Redesigning an antibody against an Actinomycetes ATPase

The target, an ATPase from Actinomycetes (possibly a single domain of it): MTGYTVVRDYPYPIDEVWAVLTEPEQVARWTTTGRGGRPEGFAAVPGTRFRFVGKPTMGWAGVVYCEVLAVDAPRSLRYTWRGDEETDDVTEVTYLLESTLTGTRFTWSHAGFRGLGGFAMSRLLGGVRRRMLTEGVPPVLEDYHRARTSRS

The starting antibody Fv: VH: QVQLVQSGAEVKKPGASVKVSCKASGYTFTRYSIHWVRQAPGQGLEWMGYIHRKNGNTKYAQNFQDRVTMTRDTSISTAYMELSRLRSDDTAVYYCARNIHAFFVQLSFDYWGQGTTVTVSS VL: DIVMSQSPSSLSASVGDRVTITCKSSQSLKVFLDIGSLLAWYQQKPGKSPKLLIYWAIFRASGVPDRFSGSGSGTDFTLTISSLQPEDFATYYCQQSASPSTFGQGTKLEIK

Predicted complex (target, then binder):
């Protein structure tokens, strides 16, 4: 199965990284970086059906359909990812978080791409996701951390 | 191994109809749309239309809209193209081709049938 | 309909040459996240079916030699053959893959 993986080390505790990656208002801030879609109906609860809504393009309405399969907070999340309601084109996204001495290691894995179209999609999405996790997530983590410490 | 095998050459008179078959093997037939493309002698490629992988809906190029019918039989993994009211300028090689899908976006044709020569002459 | 214009219509070259064929669309072919374009390149030899070379403007299809490459985005696209081989003399077509799909008029590549 074709796919891609992005690994990032964030200098924040695992509970803060988990919150930014799974709270709807936080998720919306980083998924729109790099032209990704806005989450609608997301919750880190098994069985939740949600979607990412972006700009339509030629031949596509701009909607990604998802369903949460498993959650083990604050360590992992797994959900399906499909570009339409066609069951044959279902892929899976997995979050894995591990505490480190200096923060949290986050692994994004996205697999299940098939054929030439799936290969091309995985390569293009890998670039988009790397940018999103490198450039989009850190400012959200910083704001989250600051807000948390200012409320004490 | 993906294959698209088309029916044999046809000789027709003007005003007749032709029905070309395209039998697919080596993949799940309903995962890919089938397109039809023709090539007149010494000419380039001309898209005729397609039949959608999921629902069997069709779309035809404007200049074939009133003369072409594309169908399929999913039980035998076969697509069909029928062209009616044939004219001498319908003489061409007719190809079926499988369309790559990446979820939502129609892509290129990764596998083609061997072609079916249709000759229309009086 | 989206019009595809190829240049040149024909080209003579020798084995070992670098060859560039261009294709221009009447509308932008950018799709999904603006990172891909709905443009393909095909090779066709006399009496044979077309063979997919490049899809989404830049990806080589399975089994296509590394000497073939695609580039460009939006409306301007290029197929490059870095070192011609004897088997590369053929007609080349670009194609936009939206509905209705349209092809360029072709570029015949001949031995010099």
């Amino acid at each position: 199965m074709t796919g891609y993986t992005v690994v990032r080390d964030y200098p924040y505790p695992i509970d803060e990284v988990w919150a930014v990656l799974t709270e709807p208002e936080q998720v919306a801030r980083w998924t729109t970086t790099g032209r990704g879609g806005r989450p609608e109906g997301f919750a880190a609860v098994p069985g939740t059906r949600f979607r990412f809504v972006g700009k339509p393009t030629m031949g596509w309405a701009g909607v990604v359909y998802c369903e949460v399969l498993a959650v083990d907070a604050p360590r992992s999340l797994r959900y399906t990812w499909r570009g339409d309601e066609e069951t044959d084109d279902v892929t899976e996204v997995t979050y894995l978080l591990e505490s480190t001495l200096t923060g949290t290691r986050f692994t994004w894995s996205h697999a299940g791409f098939r054929g030439l179209g799936g290969f091309a999609m995985s390569r293009l999405l890998g670039g988009v996701r790397r940018r999103m996790l490198t450039e989009g997530v850190p400012p959200v983590l910083e704001d989250y951390h600051r807000a948390r410490t200012s409320r004490s | 191994q993906v294959q698209l095998v088309q029916s044999g050459a046809e000789v027709k008179k003007p005003g007749a109809s032709v029905k070309v078959s395209c039998k697919a093997s080596g993949y799940t037939f309903t995962r890919y749309s089938i397109h039809w493309v023709r090539q007149a002698p010494g000419q380039g490629l001309e898209w005729m239309g397609y039949i959608h992988r999921k629902n069997g809906n069709t779309k035809y190029a404007q200049n074939f809209q009133d003369r072409v019918t594309m169908t399929r039989d999913t039980s035998i993994s076969t697509a069909y193209m029928e062209l009616s009211r044939l004219r001498s300028d319908d003489t061409a090689v007719y190809y079926c081709a499988r369309n790559i899908h990446a979820f939502f976006v129609q892509l290129s044709f990764d596998y083609w049938g061997q072609g079916t020569t249709v000759t229309v002459s009086s | 309909d989206i019009v595809m214009s190829q240049s040149p219509s024909s080209l003579s070259a020798s084995v070992g040459d670098r060859v560039t064929i261009t294709c221009k669309s009447s509308q932008s072919l950018k799709v999904f996240l603006d990172i891909g374009s709905l443009l393909a390149w095909y090779q066709q030899k006399p009496g044979k079916s077309p063979k997919l070379l490049i899809y989404w403007a830049i990806f080589r299809a399975s089994g296509v030699p590394d000497r073939f490459s695609g580039s460009g985005s939006g409306t301007d696209f290029t197929l490059t053959i870095s070192s011609l081989q004897p088997e590369d003399f053929a007609t080349y077509y670009c194609q936009q893959s939206a509905s209705p799909s349209t092809f360029g008029q072709g570029t015949k590549l001949e031995i010099k």

The site combined a largely hydrophobic helical stretch from Leu116 to Met132, strand residues such as Trp81, a loop carrying Met58 and Trp60, and an acidic loop from Asp84 to Asp89. Antibody residues are marked HC (heavy chain) or LC (light chain) and numbered sequentially along each chain; unmarked residues belong to the target. Every structure and outcome here was computed, and none was measured in an assay. Each step modified the best design so far, the baseline.

Step 1 tried LC Val31His/Tyr55Ala. The valine grazed Thr57 and Met58, while the tyrosine lay against Leu116 and Ala120 and hydrogen-bonded to the Leu116 backbone. The modelled interaction got weaker. Histidine reached Trp60, but alanine made no lasting contact, suggesting that losing the tyrosine's ring and hydroxyl cost more than was gained.

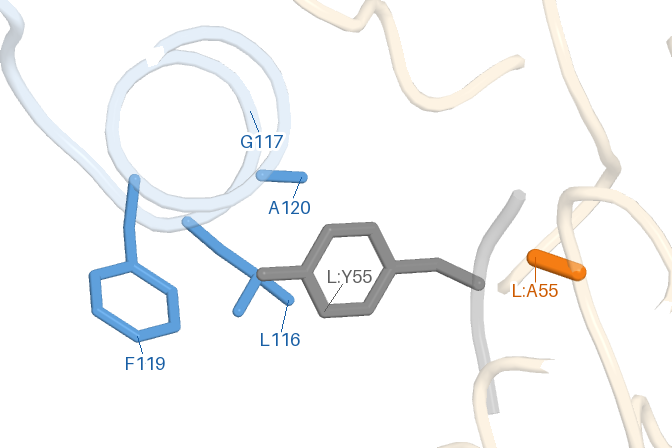
LC Tyr55Ala near Leu116 and Ala120, with the old side chain gray, the new one orange and target residues blue. These views use one predicted model apiece and draw its polar contacts as dashes; the discussion ignores those that don't recur across predictions.

Step 2 paired HC Val105Phe with LC Asp34Lys. The valine brushed Trp60, and the aspartate formed a salt bridge with Arg35. Predicted binding was essentially unchanged, so the baseline stayed. Phenylalanine settled against Trp60 and Met121 while lysine found no partner, effects that may have cancelled.

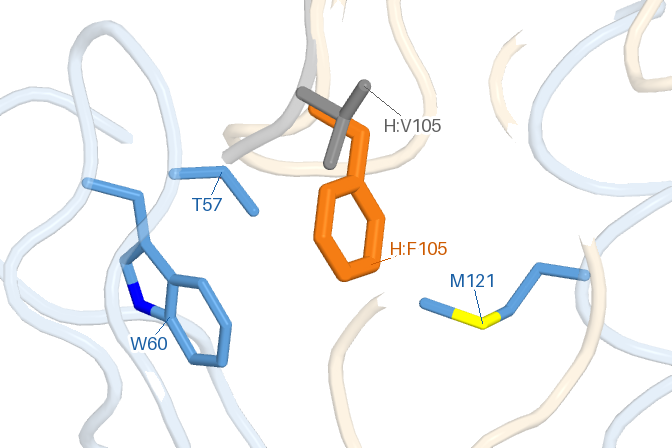
HC Val105Phe beside Thr57, Trp60 and Met121.

Step 3 combined HC Phe103Met with LC Leu33Phe/Ile35Leu. HC Phe103 touched Trp81, Gly83, Asp89, Phe113 and Met121; LC Leu33 met Arg35 and Val128, and LC Ile35 met Leu124. By the model, this design was more likely to bind, and it became the baseline. Methionine nestled among Trp81, Thr91 and Phe113, the new phenylalanine lay on Gly37, and leucine spanned Met121, Leu124 and Leu125. A better hydrophobic fit is plausible, though no substitution can take sole credit.

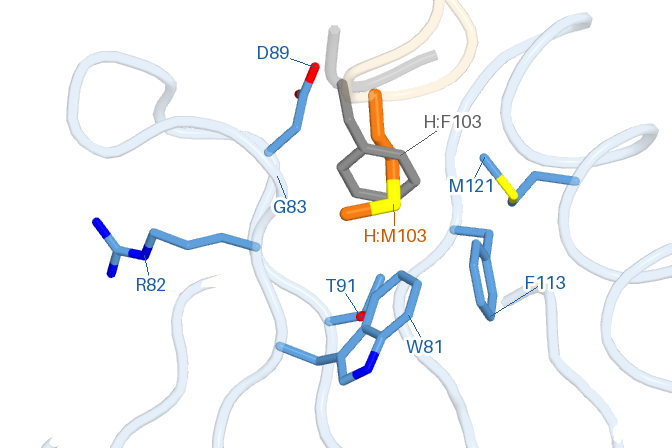
HC Phe103Met among Trp81, Thr91, Phe113 and Met121.

Step 4 made HC Phe104Leu and LC Asp34Glu. The ring sat against Trp60, Trp81, Gly83 and Met121, while the aspartate now only skimmed Gly34 and Val128. The modelled interaction held level, and neither was kept. Leucine retained the ring's partners and added Val64, and glutamate paired with Arg131. This pocket apparently accepted an aliphatic side chain too.

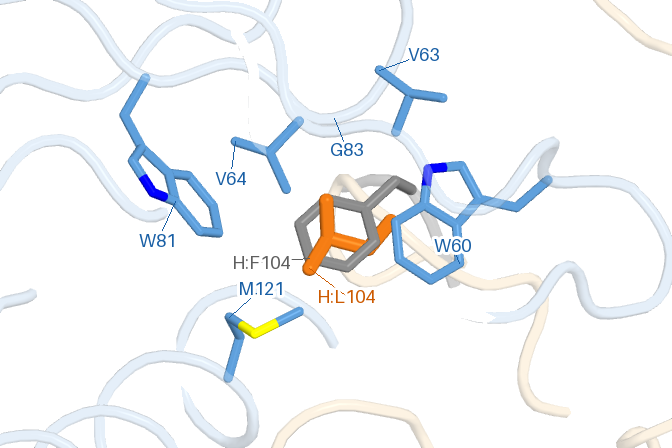
HC Phe104Leu with Trp60, Val64, Trp81 and Met121.

Step 5 introduced HC Asp110Glu and LC Ala98Leu. The aspartate had no stable target contact, and the alanine shared a backbone hydrogen bond with Met58. The modelled interaction grew stronger, and both were carried forward. Glutamate reached Leu116, while leucine kept the backbone bond and added Thr57. The longer side chains probably filled unused space, although gains elsewhere, including HC Tyr50 on Met58, may have contributed.

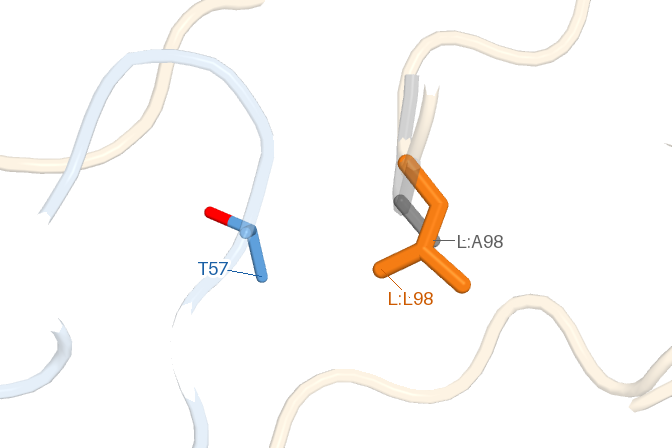
LC Ala98Leu next to Thr57.

Step 6 tested LC Phe33Met/Leu35Tyr/Ser62Asn. The phenylalanine by now touched Gly36, Gly37, Phe52, Trp60 and Val64, with a backbone bond to Arg35. The leucine covered Met121, Leu124 and Leu125, and the serine grazed Leu116. The model rated binding less likely. Methionine and tyrosine shifted to Val128 and Gly127, respectively, while asparagine stayed peripheral. Lost hydrophobic packing seems the likeliest cause.

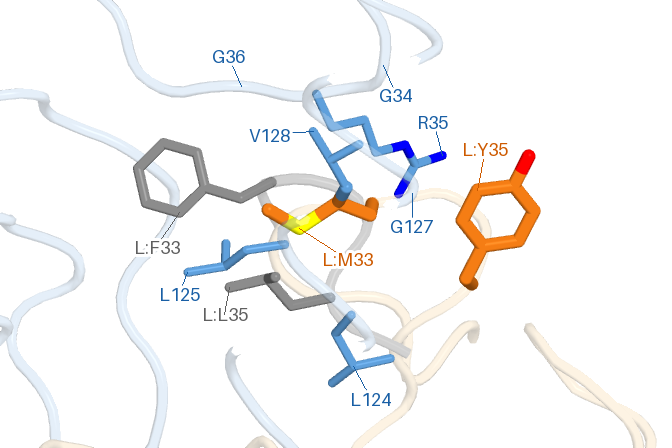
LC Phe33Met/Leu35Tyr near Arg35, Leu124, Gly127 and Val128.

Step 7 brought together HC Tyr50Pro and LC Phe32Ser/Leu35Lys. The tyrosine rested on Met58, the phenylalanine on Gly54 and Lys55, and the leucine on the helix. This variant was far less likely to bind, by the model. It could not be placed reliably on the target, so no contacts explain the result, but removing two rings and putting a charge at a nonpolar patch could each have hurt.

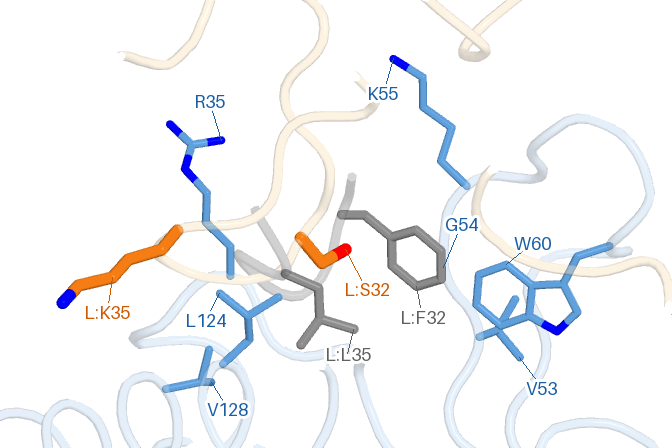
LC Phe32Ser/Leu35Lys laid onto the baseline's pose, near Gly54, Lys55 and Leu124.

In step 8, the substitutions were HC His101Asn and LC Phe59Met. The histidine hydrogen-bonded to Asp89, and the phenylalanine covered Phe119, Ala120, Arg123 and Leu124. The modelled interaction weakened sharply. Asparagine only brushed Gly117 and Gly118, and methionine scarcely reached Ala120 and Arg123. Losing a polar link and a broad aromatic contact together probably explains the drop.

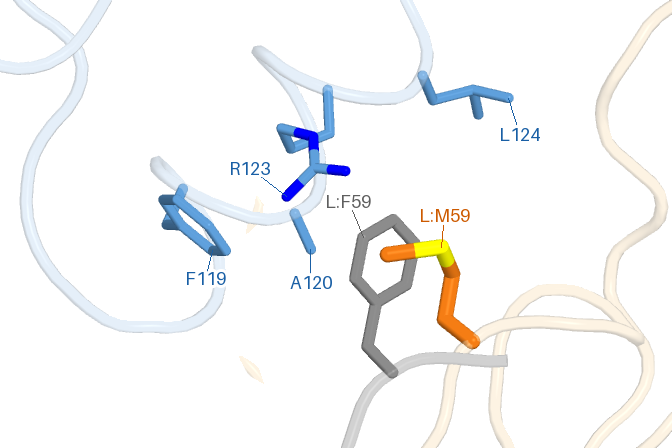
LC Phe59Met beside Phe119, Ala120, Arg123 and Leu124.

Step 9 tried HC Phe104Tyr with LC Ser101Val. The phenylalanine occupied the pocket lined by Trp60, Val64 and Trp81, and the serine skimmed Met58. Predicted binding declined. Tyrosine kept Met121 but moved to Phe113, Gly117 and Gly118, while valine held no contact. The added hydroxyl may have been unwelcome in the nonpolar pocket.

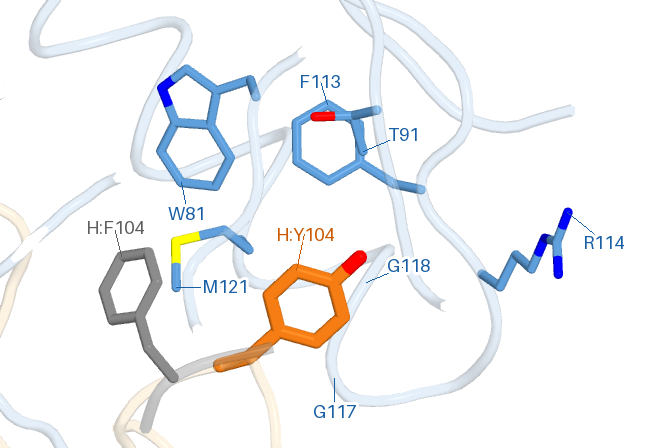
HC Phe104Tyr with Trp81, Phe113, Gly117 and Met121.

Step 10 joined HC Phe104Leu to LC Phe32Tyr/Leu35Tyr. HC Phe104 filled that same pocket, LC Phe32 touched Gly54 and Lys55, and LC Leu35 lay on the helix. Binding became much less likely in the model. The new leucine preserved the pocket contacts, but LC Tyr32 moved to Val128 and LC Tyr35 to Gly127. Given step 4, the larger, more polar tyrosines are the stronger suspects.

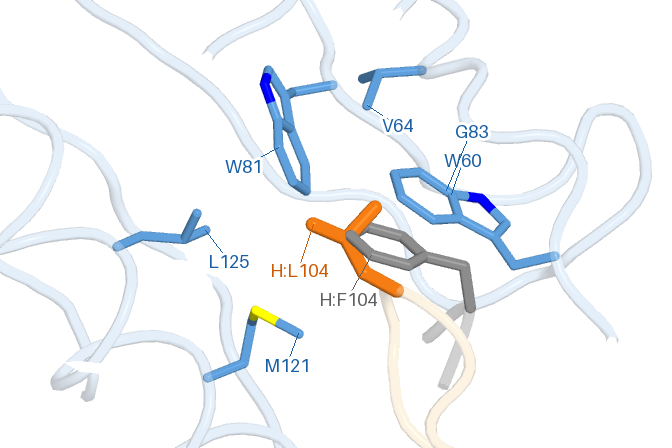
HC Phe104Leu among Trp60, Val64, Trp81 and Met121.

Step 11 made HC His101Glu/Gln106Lys and LC Leu35Ile. The histidine bonded to Asp89, the glutamine grazed Met58 and Gly59, and the leucine touched Met121, Leu124 and Leu125. The result was a weaker modelled interaction. Glutamate lost the hydrogen bond, lysine hardly met Gly59, and isoleucine traded Met121 for Val128. The acidic loop may have repelled the glutamate.

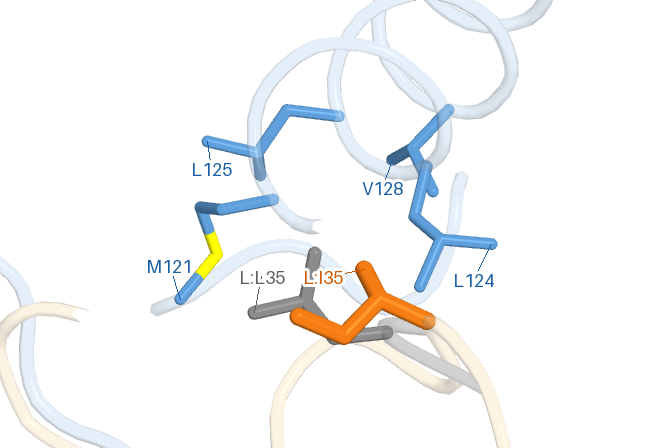
LC Leu35Ile against Met121, Leu124, Leu125 and Val128.

Step 12 tested LC Val31Trp/Ser99Gly. The valine had no consistent contact, and the serine brushed Met58. The model judged this design more likely to bind, making it the baseline. Tryptophan lay against Thr57 and Trp60, while glycine remained marginal. The large ring plausibly added buried surface, and elsewhere HC His35 gained Met58 and HC Gln106 gained Gly59.

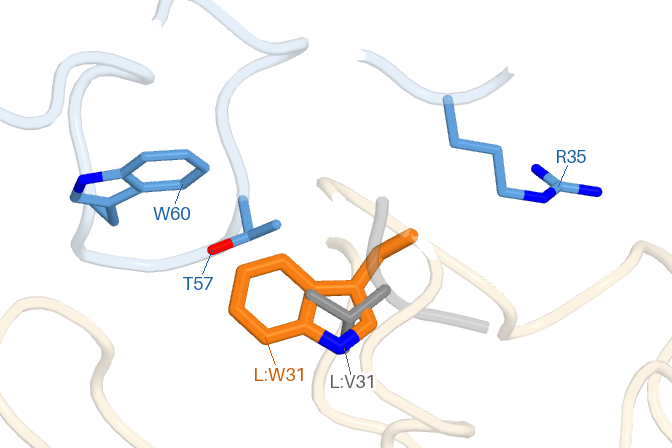
LC Val31Trp near Arg35, Thr57 and Trp60.

Step 13 applied HC Gln106Lys and LC Leu35Ile. The glutamine now hydrogen-bonded to the Gly59 backbone, and the leucine held its helical patch. The modelled interaction got much weaker. Lysine lost touch with the target, whereas isoleucine kept the patch and added Val128. That points toward the lost hydrogen bond, though isoleucine's different branching may also have mattered.

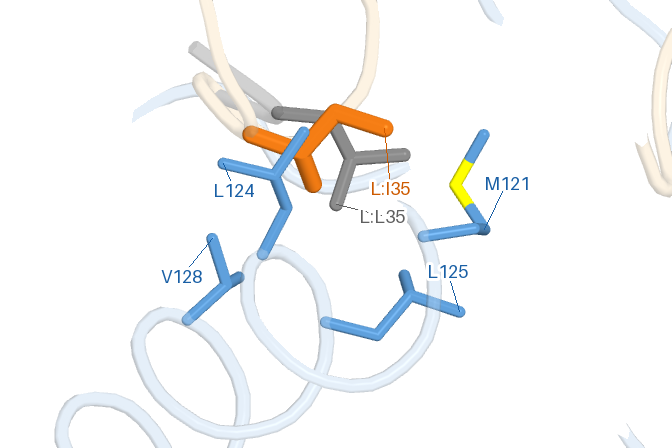
LC Leu35Ile with Met121, Leu124, Leu125 and Val128.

Step 14 combined HC His101Glu/Gln106Lys with LC Ala61Gly. In this baseline the histidine bonded to Asp88 and the glutamine to Gly59, while the alanine skimmed Leu116. The predicted likelihood of binding fell steeply. Glutamate made a backbone bond with Gly117, but neither lysine nor glycine held a contact. The new bond apparently could not replace those lost.

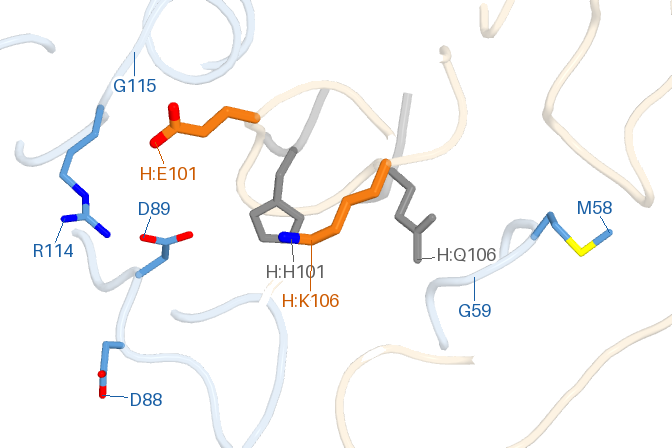
HC His101Glu/Gln106Lys near Gly59, Asp88, Asp89 and Arg114.

Step 15 paired HC His101Glu with LC Trp31Phe. The histidine's partner was Asp88, and the tryptophan's were Thr57 and Trp60. By the model, the variant was less likely to bind. Phenylalanine kept both neighbors, and glutamate formed a salt bridge with Arg114 and a backbone bond with Gly117. However, HC Arg53 lost Asp88 and HC Lys54 lost Glu85, suggesting a looser hold on the acidic loop.

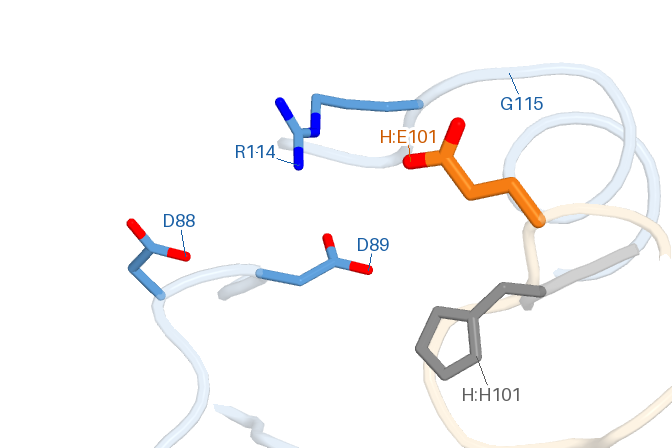
HC His101Glu beside Asp88, Asp89 and Arg114.

Step 16 tried HC His101Asn with LC Trp31Ala/Phe33Met. The histidine bonded to Asp88, the tryptophan covered Thr57 and Trp60, and the phenylalanine sat among residues including Phe52, Trp81, Leu125 and Met132. A far weaker modelled interaction followed. Asparagine made only glancing contacts and alanine none that lasted, while methionine kept the backbone bond to Arg35 but leaned only on Gly36. Lost aromatic packing probably compounded the missing Asp88 bond.

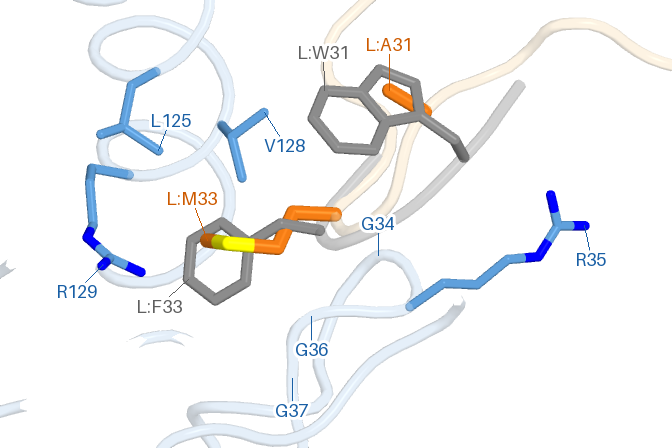
LC Trp31Ala/Phe33Met near Arg35, Gly36, Leu125 and Val128.

The best design came from step 12 and was far more likely to bind than the start, by the model, with a confidently predicted interface. It carried HC Phe103Met/Asp110Glu and LC Val31Trp/Leu33Phe/Ile35Leu/Ala98Leu/Ser99Gly.

Its sequence: VH: QVQLVQSGAEVKKPGASVKVSCKASGYTFTRYSIHWVRQAPGQGLEWMGYIHRKNGNTKYAQNFQDRVTMTRDTSISTAYMELSRLRSDDTAVYYCARNIHAMFVQLSFEYWGQGTTVTVSS VL: DIVMSQSPSSLSASVGDRVTITCKSSQSLKWFFDLGSLLAWYQQKPGKSPKLLIYWAIFRASGVPDRFSGSGSGTDFTLTISSLQPEDFATYYCQQSLGPSTFGQGTKLEIK

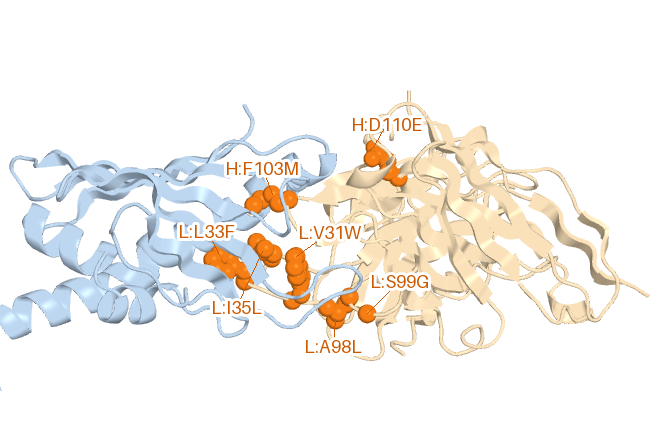
The final complex, with the target pale blue, the antibody pale orange and side chains that differ from the start as orange spheres.

Against this target, the predictions favor broad hydrophobic coverage, although substitutions always came in groups, so individual roles are inferred. They favor tryptophan at LC 31 and phenylalanine at LC 32 against Trp60, and phenylalanine at LC 33 between strands and helix. The helical stretch suits LC Leu35, Tyr55, Trp56 and Phe59. Around Trp81, the preference is for methionine at HC 103 and a nonpolar residue, phenylalanine or possibly leucine, at HC 104, while LC Leu98 extends the packing to Thr57.

Among polar contacts, the predictions favor HC His101, Arg53 and Lys54 facing the acidic loop, and HC Gln106 bonding to the Gly59 backbone, whereas LC 34 appears tolerant of either charge. They disfavor designs that strip the light chain's contacting rings, put tyrosine at HC 104 or LC 32, replace LC Leu35 with tyrosine, lysine or isoleucine, place glutamate or asparagine at HC 101, or put lysine at HC 106.